# Antibody Fv variants against the Nup98-Nup96 peptidase S59 domain

The target was the peptidase S59 domain of the nuclear pore complex protein Nup98-Nup96 from Dictyostelium discoideum. Its site comprised a lysine-rich helix, neighbouring strands bearing hydrophobic side chains, and the surrounding loops.

Target sequence: RDGYQCVPSIKELSKKTDKELSSVQGFTISRDGCGSIYFPGSTNLVALDLDDIVDIEPREVSVYKDEETKPEIGYGLNRDAVVTLENCWPKNKNGEVVKEDGTILDKYENALKKVSAKSDCGFVSYSRSNGTWVFTVKHF

Starting Fv: VH: QVQLQESGAGLVKPSETLSLTCGVAGGSGFFSVYSWIRQPPGKGLEWIGEINVRGSASYNPSLKSRVTISVDTSKSQFSLKLSSVTAADTAVYYCAREGRTDSNIGALEYWGQGTLVTVSS VL: DIQMTQSPSILSASVGDRVTITCRASQSISGWLAWYQQKPGKAPTLVIYDADRLESGVPSRFSGTESGTEFTLTISSLQPDDFATYYCQQYYDTPLTFGQGTKLEIK

All structures and binding outcomes described here were predicted computationally, and none came from an assay. Numbering is sequential along each chain. Antibody residues are marked heavy or light, and unmarked residues belong to the target. Each design was compared with its parent, the best design up to that point.

## The loops bearing K93 and R59

Given light R53->Y, the Fv was predicted to bind slightly better. The CDR-L2 arginine had lain along K91, N92 and K93, hydrogen bonding to the backbone of the first two, whereas tyrosine rested only against K93. Heavy R54 gained contact with F140, but the local changes did not explain the improvement. The mutation was carried forward.

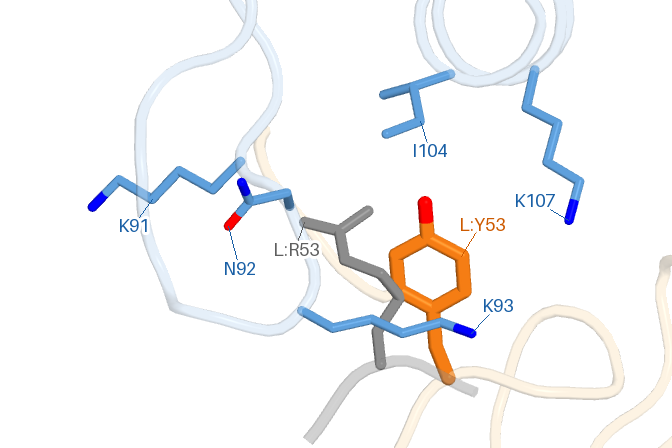
Light R53->Y near K91, N92 and K93, with the old side chain in gray, the new one in orange and target residues in blue. Each close-up shows one of several predicted models, with close polar atoms joined by dashes; the text follows the consensus of the predictions, so the two can differ.

The modelled affinity conferred by heavy R100->Y/T101->Y/L108->P exceeded that of the parent. In CDR-H3, heavy R100 had lacked a steady partner and heavy T101 had touched V115. Both tyrosines made backbone hydrogen bonds to R59, and heavy Y101 also leaned on it, while heavy D102 lost its salt bridge there. Heavy position 108 had no lasting contact before or after, although proline may have stiffened the loop. No single mutation could be credited, and all three entered the parent.

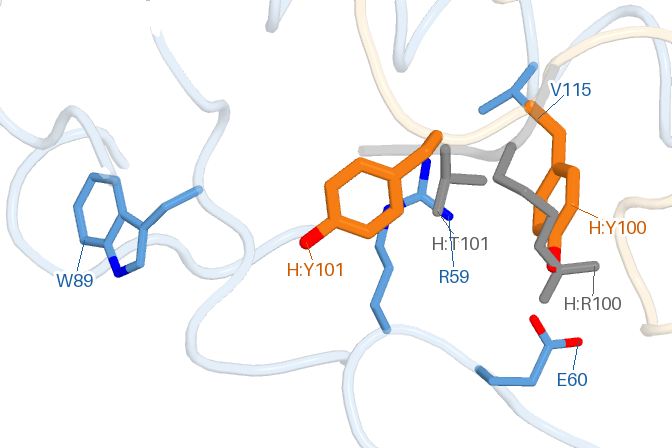
Heavy R100->Y/T101->Y with R59, E60, W89 and V115.

## The helix face and adjoining loops

Heavy V33->I with light W32->F/Y92->D seemed not to matter for predicted binding. The isoleucine settled against K118, which valine had only grazed. The phenylalanine added K107 and N110 to the tryptophan's contacts with A111 and K114, and the aspartate turned a marginal contact with K114 into a salt bridge and a backbone hydrogen bond. Losses elsewhere, including the bond from heavy Y101 to R59, may have offset these gains. The parent was kept.

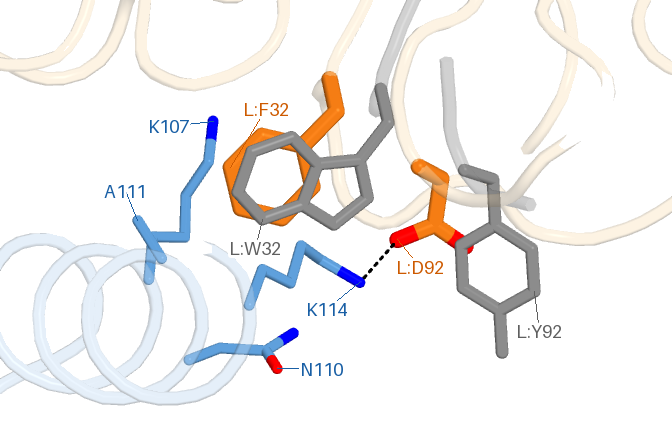
Light W32->F/Y92->D beside K107, N110, A111 and K114.

With heavy S103->T, the computed hold on the target was essentially unchanged. Serine had made no persistent contact, and threonine, larger by a methyl group, reached K107. Touching a flexible lysine apparently added little, and the mutation was set aside.

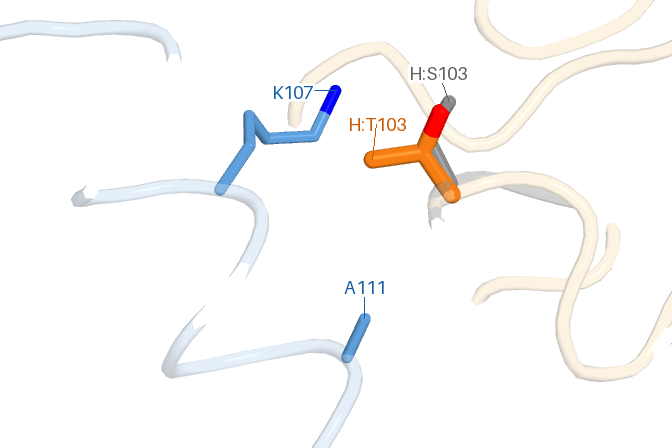
Heavy S103->T near K107 and A111.

The modelled interface after light Y53->R was plausibly as stable as before. The restored arginine exchanged the tyrosine's packing against N92 and K93 for a hydrogen bond to the K91 backbone, and light D52 lost its salt bridge with K93. Tyrosine was retained, although its earlier advantage appeared small or dependent on context.

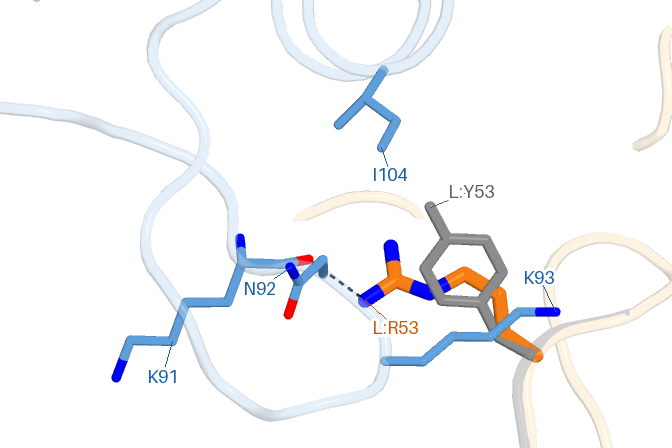
Light Y53->R alongside K91, N92, K93 and I104.

When heavy Y101->S/D102->S was examined, predicted binding was largely unaffected. Heavy S101 kept the backbone hydrogen bond to R59 without the ring's packing. Heavy S102 lay against K91 and bonded to it backbone to backbone, replacing the aspartate's contact with Y108. Reliance on main-chain bonds could explain why small side chains sufficed. The parent stood.

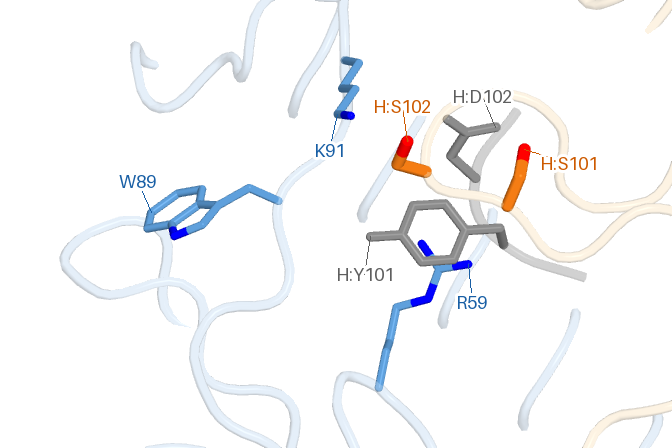
Heavy Y101->S/D102->S near R59, W89 and K91, with the parent laid onto the new pose.

## The strands around E60 and W133

Given heavy G29->K and light Y92->D, the Fv was expected to bind no differently. The lysine rested on E60, which glycine had scarcely reached, but formed no salt bridge, and heavy F30 and heavy F31 lost their E60 contacts. Light D92 again paired with K114, where tyrosine had made only glancing contact, and again the design gained nothing overall. Neither mutation was kept.

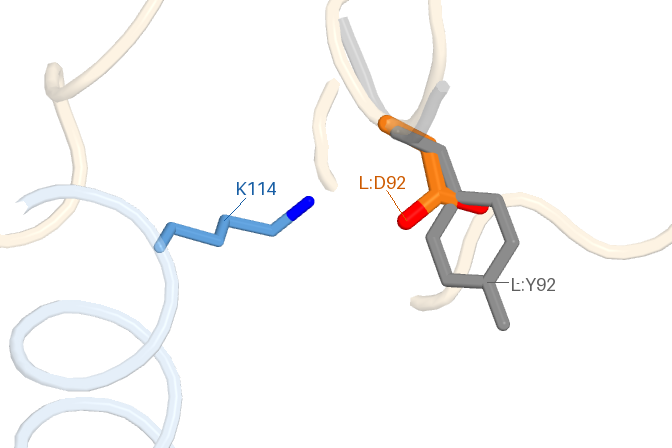
Light Y92->D next to K114.

The predicted affinity conferred by heavy F30->S with light Y53->D trailed far behind that of the parent. The CDR-H1 phenylalanine had nestled among V61, C121, F135, V137 and F140. Serine hydrogen bonded to E60 and the V61 backbone but gave up all of that packing. Light D53 traded the tyrosine's contacts with N92 and K93 for a salt bridge with K107. Uncovering the hydrophobic patch was the likeliest cause, although neither mutation was tested alone. Both were dropped.

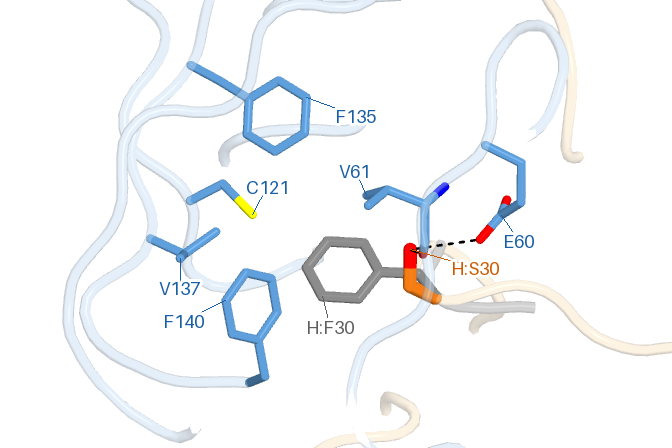
Heavy F30->S among E60, V61, C121, F135, V137 and F140.

Heavy Y101->I seemed to make little difference to computed binding. Tyrosine had engaged only R59, whereas isoleucine also reached the nonpolar V115 and W133. However, the backbone hydrogen bonds from heavy positions 100 and 101 to R59 disappeared, suggesting an even trade of polar for hydrophobic contact. The parent was unchanged.

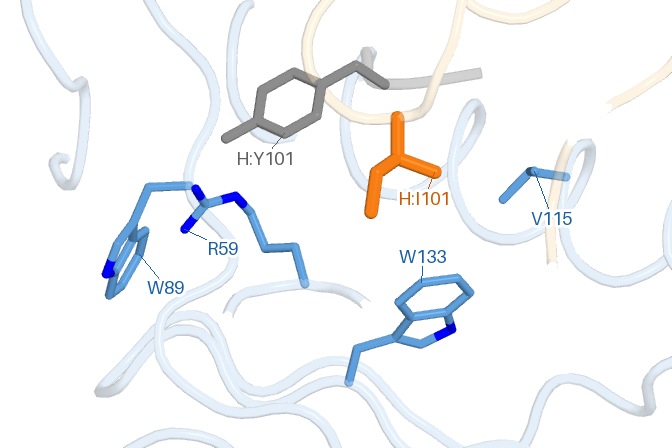
Heavy Y101->I with R59, W89, V115 and W133.

## The helix from K107 to V115

With heavy I105->M and light Y92->W, the modelled hold on the target stayed about the same. Methionine preserved the isoleucine's contacts with A111 and V115 and exchanged K114 for Y108. Tryptophan engaged K114 more fully than tyrosine had, adding a backbone hydrogen bond as light Y91 lost its own. The helix appeared to accept either aliphatic residue, and neither mutation was adopted.

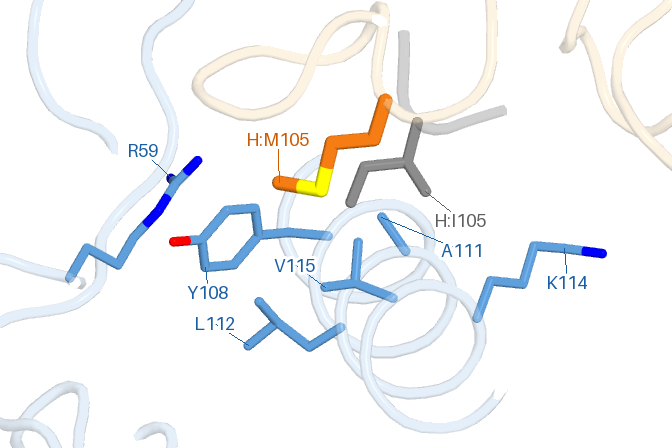
Heavy I105->M facing Y108, A111, L112, K114 and V115.

After light W32->D, the interface was predicted to be about as stable as the parent's. Ring packing against A111 and K114 gave way to salt bridges with K107 and K114. This basic surface seemed to accommodate a carboxylate as readily as an aromatic ring. Tryptophan stayed.

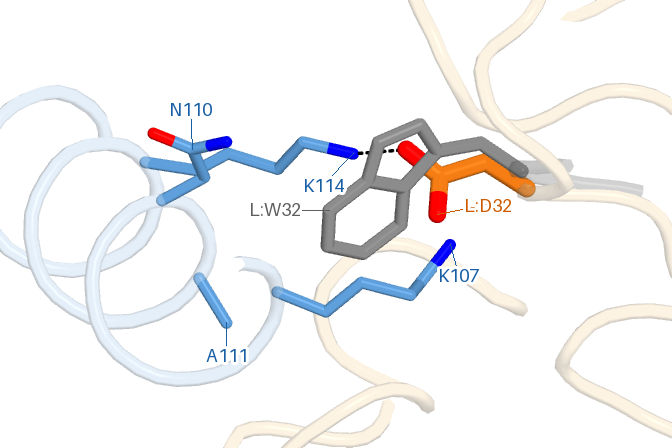
Light W32->D near K107, N110, A111 and K114.

Heavy Y100->F/D102->L was examined together with light W32->Y, and predicted binding was diminished. Heavy F100 touched V115 instead of bonding to R59, and heavy Y101 also lost its bond to R59. The leucine met Y108 as aspartate had, while light Y32 kept K114 but lost A111. The R59 bonds had also vanished with heavy Y101->I at no net cost, so their loss was probably only part of the explanation. The design was not pursued.

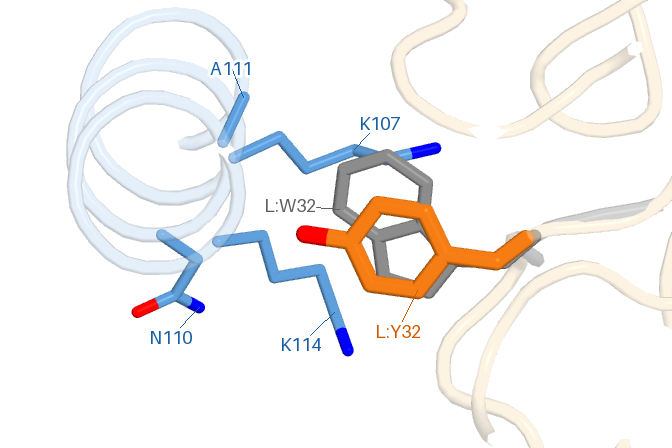
Light W32->Y beside K107, N110, A111 and K114.

## K118 and the basic loops

Given heavy V33->I/Y101->T, the Fv was predicted to bind slightly better. Isoleucine again made fuller contact with K118 than valine, accompanied as before by packing of heavy E50 against K118 and heavy N52 against S119. Threonine, the starting residue, shed the ring's contact with R59 but preserved the backbone hydrogen bond. Closer enclosure of K118 may have helped, although the same isoleucine had appeared in a neutral design. This design became the parent.

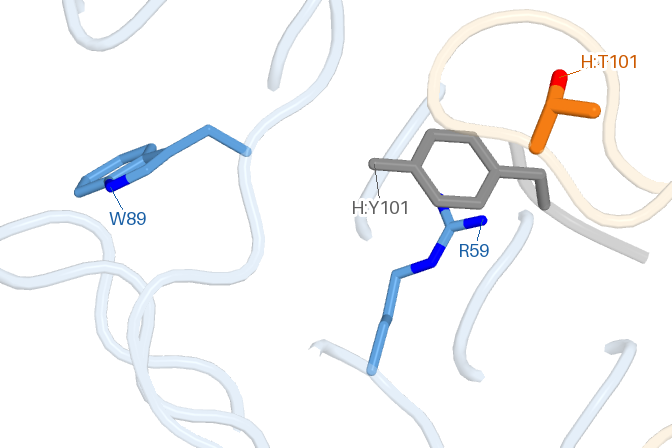
Heavy Y101->T near R59 and W89.

The computed affinity conferred by heavy S58->N/D102->G with light Y53->R trailed that of the parent. Heavy position 58 had no steady contact in either form, and light R53 largely reproduced the tyrosine's contacts. In this parent, heavy D102 had formed salt bridges with R59 and K91 and a main-chain bond with K91, whereas glycine merely brushed Y108 and A111. Since serine had been tolerated there earlier, added flexibility may have mattered alongside the lost charge. The mutations were discarded.

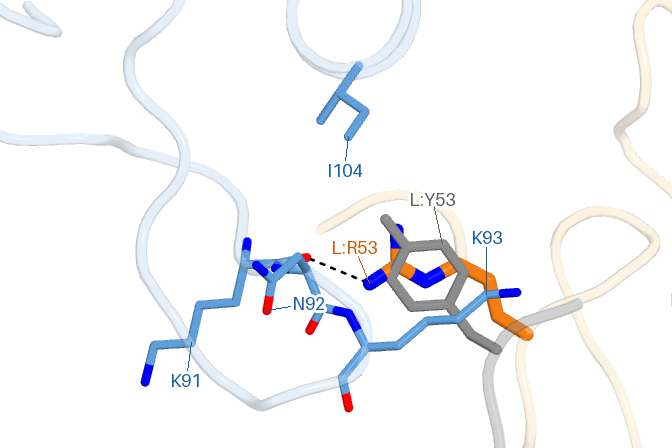
Light Y53->R with K91, N92, K93 and I104.

Heavy Y100->F with light S30->D/W32->F seemed not to affect modelled binding. Lacking the hydroxyl, heavy F100 lost a hydrogen bond to the R59 backbone but added W133 to its contacts with R59 and V115. Light D30, like serine, only skimmed the helix, and light F32 matched the tryptophan's contacts with N110, A111 and K114. The parent was retained.

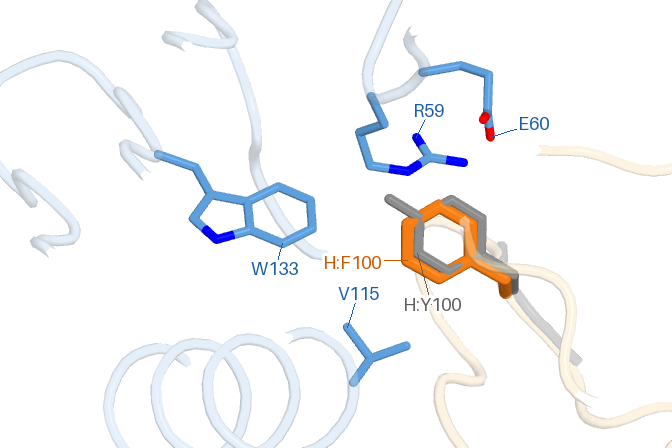
Heavy Y100->F among R59, E60, V115 and W133.

## The interface as a whole

The best design carried heavy V33->I/R100->Y/L108->P and light R53->Y. It was predicted to bind far better than the starting Fv, with a confidently modelled interface.

Final sequence: VH: QVQLQESGAGLVKPSETLSLTCGVAGGSGFFSIYSWIRQPPGKGLEWIGEINVRGSASYNPSLKSRVTISVDTSKSQFSLKLSSVTAADTAVYYCAREGYTDSNIGAPEYWGQGTLVTVSS VL: DIQMTQSPSILSASVGDRVTITCRASQSISGWLAWYQQKPGKAPTLVIYDADYLESGVPSRFSGTESGTEFTLTISSLQPDDFATYYCQQYYDTPLTFGQGTKLEIK

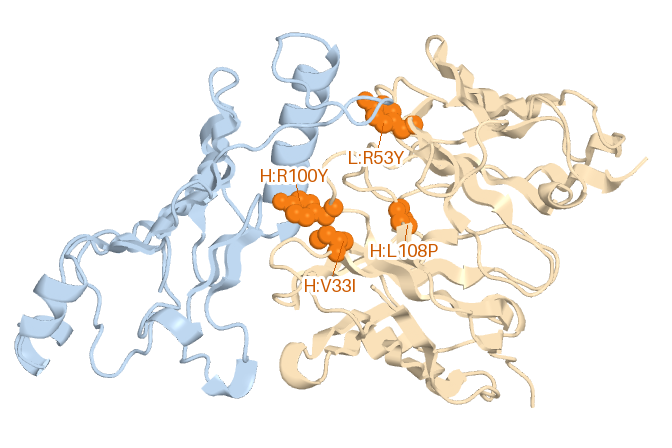
The final complex, with the target in pale blue, the Fv in pale orange and side chains that differ from the start as orange spheres.

The predictions favored an aromatic anchor at heavy position 30, against V61, C121 and V137, and a snug aliphatic residue at heavy position 33 beside K118. Several contacts came from residues that were never varied: heavy F31 lay against V115, W133 and F135, heavy E50 and heavy E98 paired with K118, and heavy N52 and heavy R54 bonded to the segment from K118 to D120. In CDR-H3, the preferred designs had an aromatic residue at heavy position 100, aspartate or serine at heavy 102, and isoleucine or methionine at heavy 105.

Heavy position 101 and light positions 32 and 92 accepted varied chemistry, and extra salt bridges to K107 or K114 brought no predicted gain. The predictions argued most strongly against heavy S30 combined with light D53, and also against designs with leucine or glycine at heavy position 102, although each of these residues was seen only alongside other mutations.